Scientist: A tryptophan sits on a strand of our target, a DUF1801 domain-containing protein from Bacillales, in a site of aromatic side chains and lysine-bearing loops.

The target sequence is: MNQQVTDYIQNITNESQVEVCKRIRQLIHENIPNVEEQVKYKQAFYSILGKQVCVYFPAKDWINVTLFQAANLEAPAGFFEKSDHADRKTIKIRNGKEFDFDVLAGLFKKLGEAQ

The starting minibinder is: SSAEAERLFREIVEQFEGRGLLENIERVEEETVRMWLDFAVDGFDAEEIRELEEFVRRRIDKLPPNEARLARAFLRFVERRRQ

Here is the predicted structure of the unmutated complex.
């Protein structure tokens, strides 16, 4: 566990966003073996063998999660934001809204399997 | 539309505000600001980007100083992508 990522999450001022980020972090480590984590560009930054697979960061009213190498990932309608990048999928976890973390966990698992 | 362009600009502002960087954006490396803007506009189509650019150019003199700095960074970002 990288202390820089721990501190990054704990310095988020909105407590519900702290808990969401802790959940995302847990799901990444549970579902993507051999993942490396760091803080880069003021984002929680995840890579496998030097190749970027995921970032997340707090916006004012949502946690932004972006998946890379993601062209073949599928999710229920409305789960991904619109994107101009075929290989990038973005998810916005809005404060106070229900969110399906099981779908996210499955996406992380597929990213880990694709490596 | 002008209302839609304003909403898109607010989403960009909110991403920078959540990171605590809006008031100090000029102290951040240009490559880093460019990368953040790339994330912030992901999923905006070409018409939305054009409308946002027009909104920014029209309103920049009326924005609070920190938002004006972000708006200028956005204009540089759009111009760079055209090249």
């Amino acid at each position: 566990m990288n202390q820089q990522v721990t501190d990054y999450i704990q310095n988020i001022t909105n407590e519900s966003q702290v808990e969401v980020c802790k959940r995302i972090r847990q799901l990444i480590h549970e579902n993507i073996p051999n993942v490396e984590e760091q803080v880069k560009y003021k984002q929680a930054f995840y890579s496998i063998l030097g190749k970027q697979v995921c970032v997340y960061f707090p916006a004012k009213d949502w946690i932004n999660v972006t998946l890379f190498q993601a062209a073949n990932l599928e999710a229920p309608a409305g789960f991904f934001e619109k994107s101009d990048h075929a290989d990038r999928k973005t998810i916005k976890i809005r404060n106070g809204k229900e969110f399906d973390f099981d779908v996210l966990a499955g996406l992380f698992k597929k990213l880990g399997e694709a490596q | 539309s002008s209302a839609e362009a304003e909403r898109l600009f607010r989403e960009i502002v909110e991403q920078f505000e959540g990171r605590g960087l809006l008031e100090n954006i000029e102290r951040v490396e240009e490559e880093t600001v460019r990368m953040w803007l790339d994330f912030a506009v992901d999923g905006f189509d070409a018409e939305e980007i054009r409308e946002l650019e027009e909104f920014v150019r029209r309103r920049i003199d009326k924005l609070p100083p920190n938002e004006a700095r972000l708006a200028r960074a956005f204009l540089r970002f759009v111009e760079r992508r055209r090249q």

Colleague: All structures and binding outcomes here are computed, with none measured experimentally.

Scientist: Take R19Q with E67R. Binder Arg19, in a loop, rests against target Phe57, while Glu67 in helix 4 has no lasting contact. Does this variant lose or gain affinity relative to the start?

Colleague: It gains greatly in predicted affinity and becomes the reference, the design we build on and compare against. Gln19 meets target Tyr8 and Pro58, and binder Glu31 hydrogen-bonds to target Tyr41. A neutral amide may suit these lysine-rich surroundings better than arginine. Arg67 stays off the target, but neither mutation is isolated.

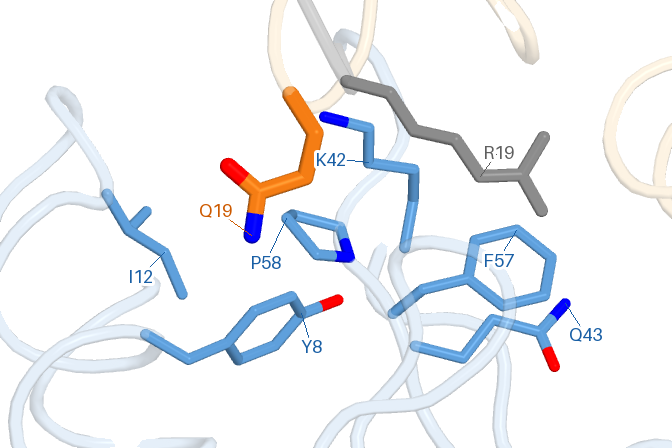
R19Q near target Tyr8, Phe57 and Pro58, with the old side chain gray, the new orange and target residues blue. The close-ups each come from a single predicted structure, whose polar contacts are dashed; some don't hold up in repeat predictions, and the text doesn't count them.

Scientist: Now Q15F with G18S. Binder Gln15 in helix 1 touches target Phe57, Ala59 and Trp62; the binder's loop Gly18 grazes target Pro58 through Lys60. True or false: this variant binds less tightly than the reference.

Colleague: True, it is predicted to bind far less tightly. Phe15 keeps only target Phe57, Ser18 has no stable contact, and binder Glu14 loses its backbone hydrogen bond to target Lys60. Either larger side chain could disturb the fit.

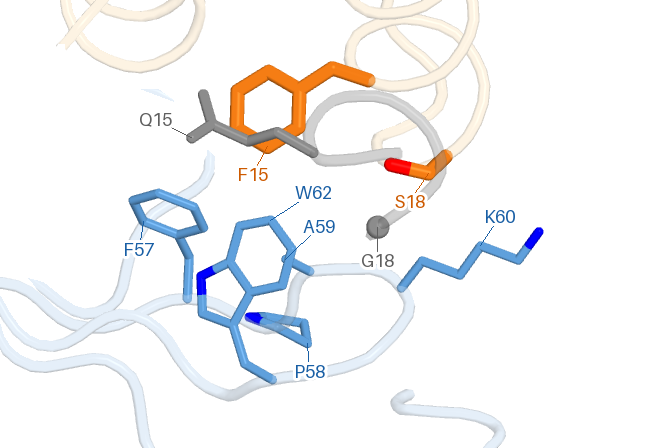
Q15F and G18S beside target Phe57, Ala59, Lys60 and Trp62.

Scientist: Consider E14S with W36M. Binder Glu14 in helix 1 lies against target Lys60 and Trp62. Binder Trp36 in helix 2 hydrogen-bonds to target Tyr41's backbone and touches Lys42, Gln43 and Phe57. Which way does binding move?

Colleague: Sharply downward in the prediction. Ser14 retains the backbone bond and the Trp62 contact, but Met36 only brushes target Tyr41. Losing the large ring is a plausible cause, though this pair cannot establish that.

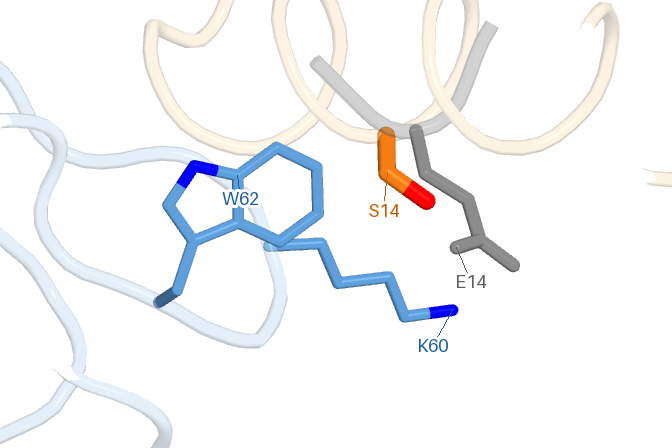
E14S with target Lys60 and Trp62.

Scientist: E11Y replaces binder Glu11 in helix 1, which skims target Trp62. Is affinity lost or gained?

Colleague: Much predicted affinity is lost. Tyr11 only grazes target Trp62 and Lys92, and binder Glu14 lets go of target Lys60. The ring may displace the helix without finding useful packing.

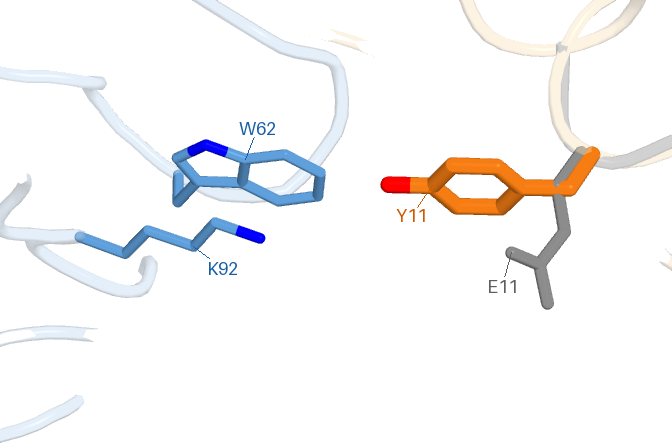
E11Y near target Trp62 and Lys92, with the old binder overlaid on the new pose.

Scientist: E14D with G18S changes the glutamate against target Lys60 and Trp62, and the glycine skirting target Pro58 through Lys60. Is it true that binding weakens?

Colleague: Yes, modelled binding is much weaker. Neither new residue holds a contact, and binder Gln15 leaves target Phe57 and Trp62. Both variants carrying Ser18 suffer, which casts suspicion on it without isolating it.

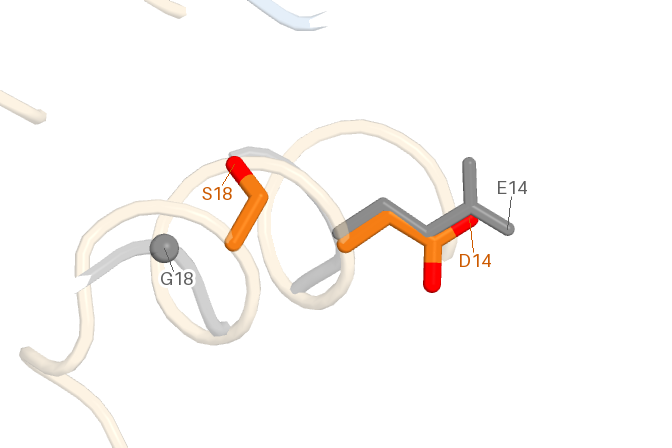
E14D and G18S, with the old binder overlaid on the new pose and no target residue close enough to draw.

Scientist: E14F with D38S alters that same glutamate by target Lys60 and Trp62, plus binder Asp38 in helix 2, which salt-bridges target Arg88. What direction does binding take?

Colleague: Steeply downward, as computed. Phe14 preserves the packing and backbone bond. Ser38 hydrogen-bonds to Arg88, while binder Asp42 loses contacts with target Ser83 and Asp84. Giving up the charge pair may be costly, but either mutation could contribute.

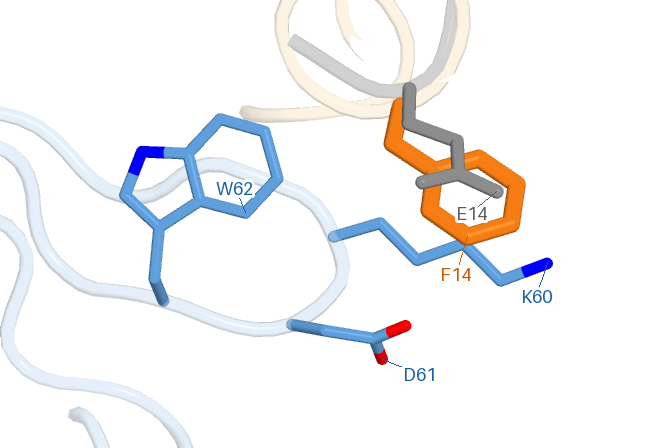
E14F with target Lys60, Asp61 and Trp62.

Scientist: W36M alone replaces the ring that bonds to target Tyr41 and lies against Lys42, Gln43 and Phe57. Does affinity rise or fall?

Colleague: Predicted affinity falls a long way, so this mutation does harm without E14S. Met36 makes just a glancing contact with Tyr41. Methionine lacks both the indole's hydrogen-bond donor and its broad face, which probably explains the loss.

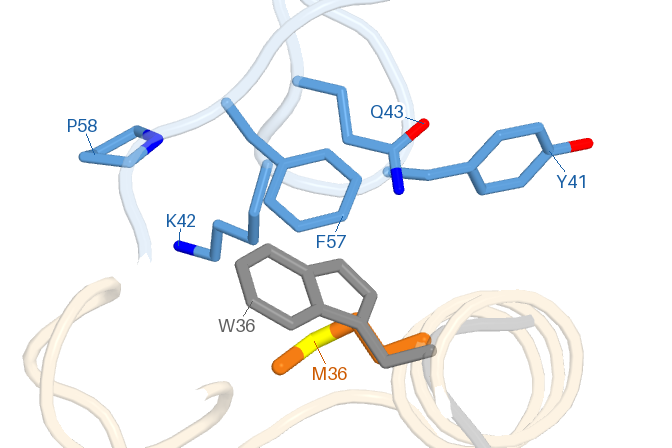
W36M among target Tyr41, Lys42, Gln43 and Phe57.

Scientist: G18H adds a ring where the binder's glycine lightly meets target Pro58, Ala59 and Lys60. True or false: it binds less tightly.

Colleague: True, by a wide predicted margin. His18 touches Ala59 and Lys60 and bonds to Ala59's backbone, yet binder Glu14 loses its backbone bond to Lys60. The new contacts seem to displace a more valuable arrangement.

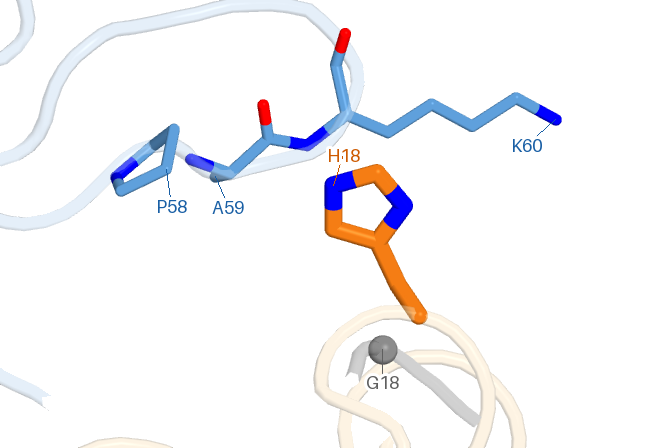
G18H by target Pro58, Ala59 and Lys60, with the old binder overlaid on the new pose.

Scientist: E17Q with G18Q changes that lightly touching glycine and binder Glu17 in helix 1, which salt-bridges target Lys60. Where does binding go?

Colleague: Far downward in the model. Gln18 reaches Lys60, but Gln17 disengages and binder Glu14's backbone bond disappears again. Both lost charge pairing and crowding at the glycine are possible causes.

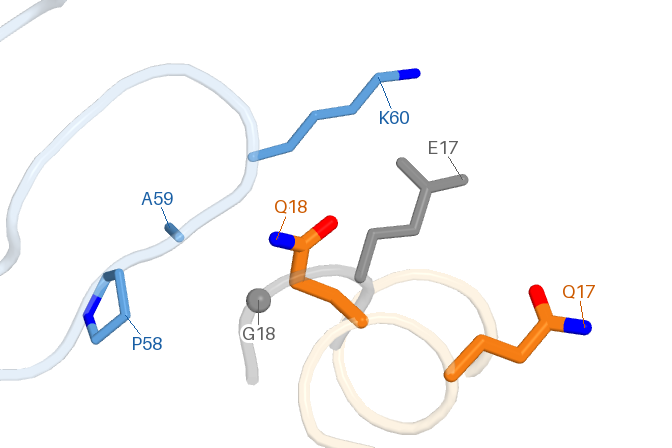
E17Q and G18Q near target Pro58, Ala59 and Lys60.

Scientist: F39I changes binder Phe39 in helix 2, which contacts target Phe57, Thr66, Phe68 and Arg88. Does the variant lose or gain affinity?

Colleague: It gains predicted affinity and becomes the new reference. Ile39 packs only against Phe57, while binder Asp42 gains a backbone-to-backbone bond with target Asp84 and no longer holds its charge near that acid, though it loses a salt bridge to target Arg88. A smaller hydrophobic side chain may let the helix settle better.

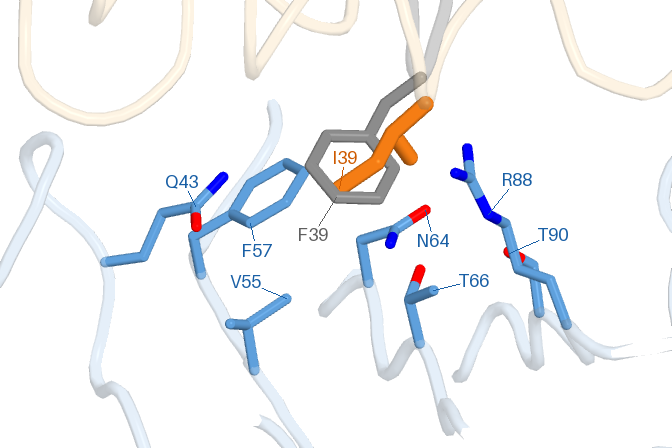
F39I among target Val55, Phe57, Thr66 and Arg88.

Scientist: M35Y replaces binder Met35 in helix 2, which leans on target Tyr41. True or false: it binds less tightly than the new reference.

Colleague: False; predicted binding is roughly equal, and the reference stands. Tyr35 keeps Tyr41, adds target Gln43 and Val55, and hydrogen-bonds to target Gln52. Losses elsewhere, including binder Gln19's bond to target Tyr8, may offset those gains.

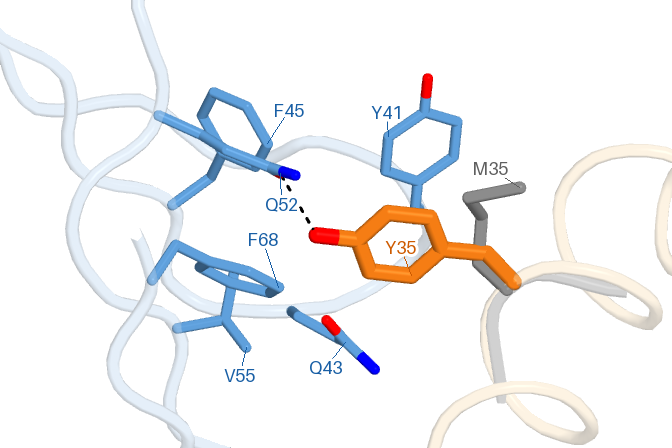
M35Y with target Tyr41, Gln43, Gln52 and Val55.

Scientist: D45S changes binder Asp45, a loop residue salt-bridged to target Lys82. Does binding shift either way?

Colleague: No real shift is predicted, so Asp45 stays. Ser45 has no lasting contact. The bridge may be worth little, as is common when water competes for the charges.

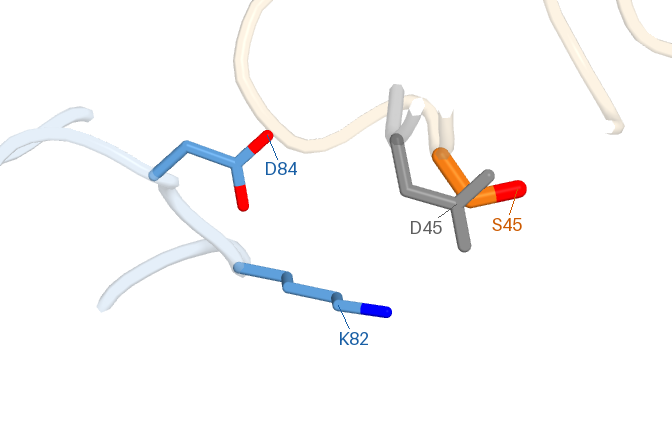
D45S near target Lys82 and Asp84.

Scientist: W36M with D45S replaces both that Lys82 partner and the binder ring spanning target Tyr41, Lys42, Gln43 and Phe57. Is affinity gained or lost?

Colleague: The variant loses predicted affinity. Met36 merely skims target Tyr41 through Gln43, and Ser45 grazes target Asp84. Since D45S alone changes little, the missing tryptophan is the likely cause.

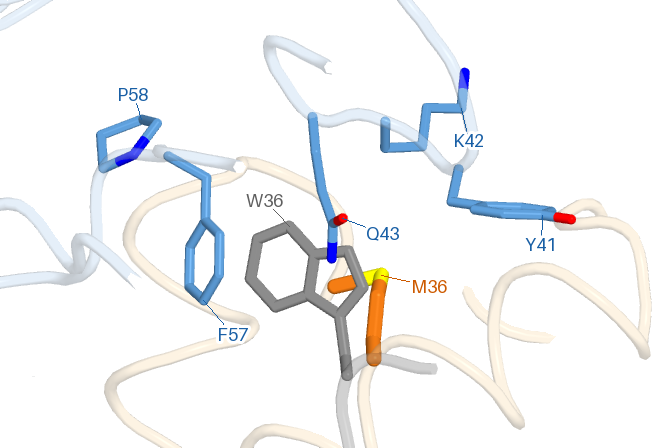
W36M beside target Tyr41, Lys42, Gln43 and Phe57.

Scientist: E14D with M35F changes the binder's glutamate against target Lys60 and Trp62, and its methionine against target Tyr41. Is it true that this binds less tightly?

Colleague: No, computed binding is about equal, and neither is kept. Asp14 preserves the packing and backbone bond, while Phe35 adds target Gln43 and Val55. Aspartate can apparently fit with binder Gly18 intact, although Phe35 could mask a cost.

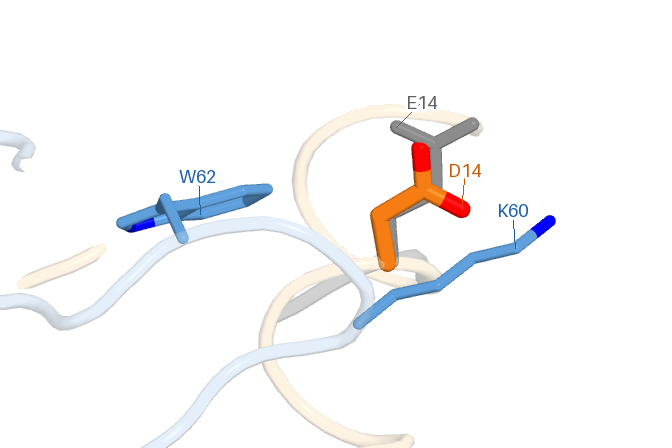
E14D with target Lys60 and Trp62.

Scientist: D42S alters binder Asp42 in helix 2, which hydrogen-bonds to target Ser83, His85 and the Asp84 backbone. Which way does binding go?

Colleague: Neither way appreciably in the prediction, so the reference holds. Ser42 makes backbone-to-backbone bonds with Asp84 and His85, which may make the acidic side chain dispensable.

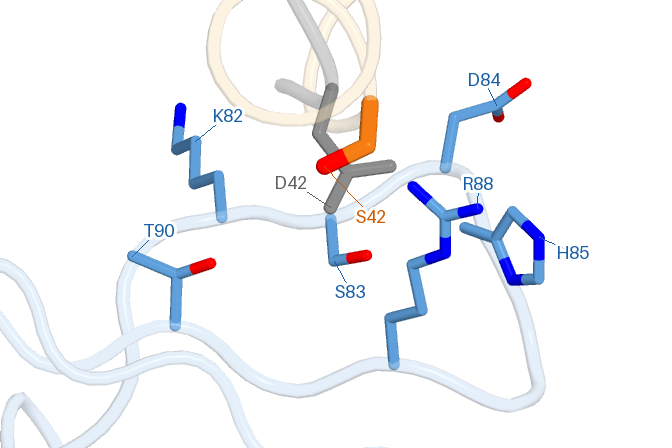
D42S near target Ser83, Asp84 and His85.

Scientist: E11D shortens binder Glu11, now just brushing target Trp62 and Lys92. Does it lose or gain affinity?

Colleague: Neither, as modelled, and Glu11 stays. Asp11 still grazes Trp62, so a smaller acid probably disturbs little at this edge.

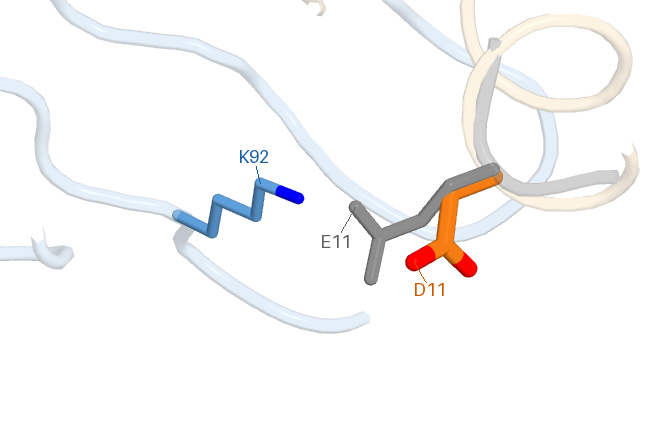
E11D with target Lys92.

Scientist: Which design comes out best overall?

Colleague: The one carrying R19Q, F39I and E67R, predicted to bind far better than the start, with a confidently modelled interface.

Its sequence is: SSAEAERLFREIVEQFEGQGLLENIERVEEETVRMWLDIAVDGFDAEEIRELEEFVRRRIDKLPPNRARLARAFLRFVERRRQ

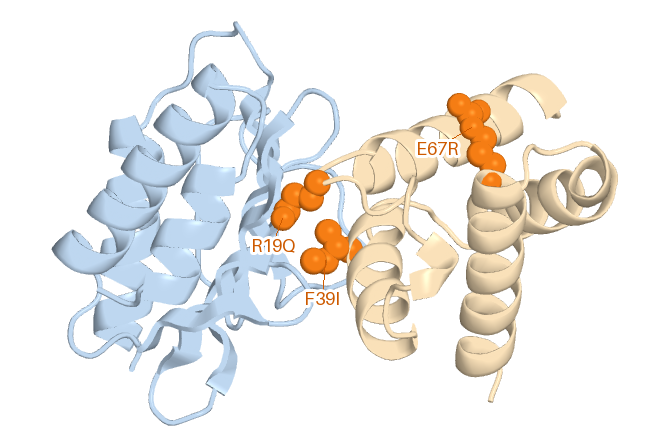
The final complex, with the target pale blue, the binder pale orange and side chains that differ from the start as orange spheres.

Scientist: What does this target want from a binder?

Colleague: The predictions favor tryptophan at binder position 36, bonded to target Tyr41's backbone, and isoleucine over phenylalanine at 39, against target Phe57. They favor Gly18 at the binder's turn, with position 14's backbone bonded to target Lys60. The best design also sets Gln15 against target Phe57 and Trp62, Gln19 against target Tyr8, and acids at 17 and 38 opposite target Lys60 and Arg88, though those four are only changed in pairs.

Binder position 35 accepts aromatic rings, and 42 and 45 accept serine, without predicted gain. Avoid methionine at 36, a bulky ring at 11 and added side chains at 18, even ones that make contacts of their own.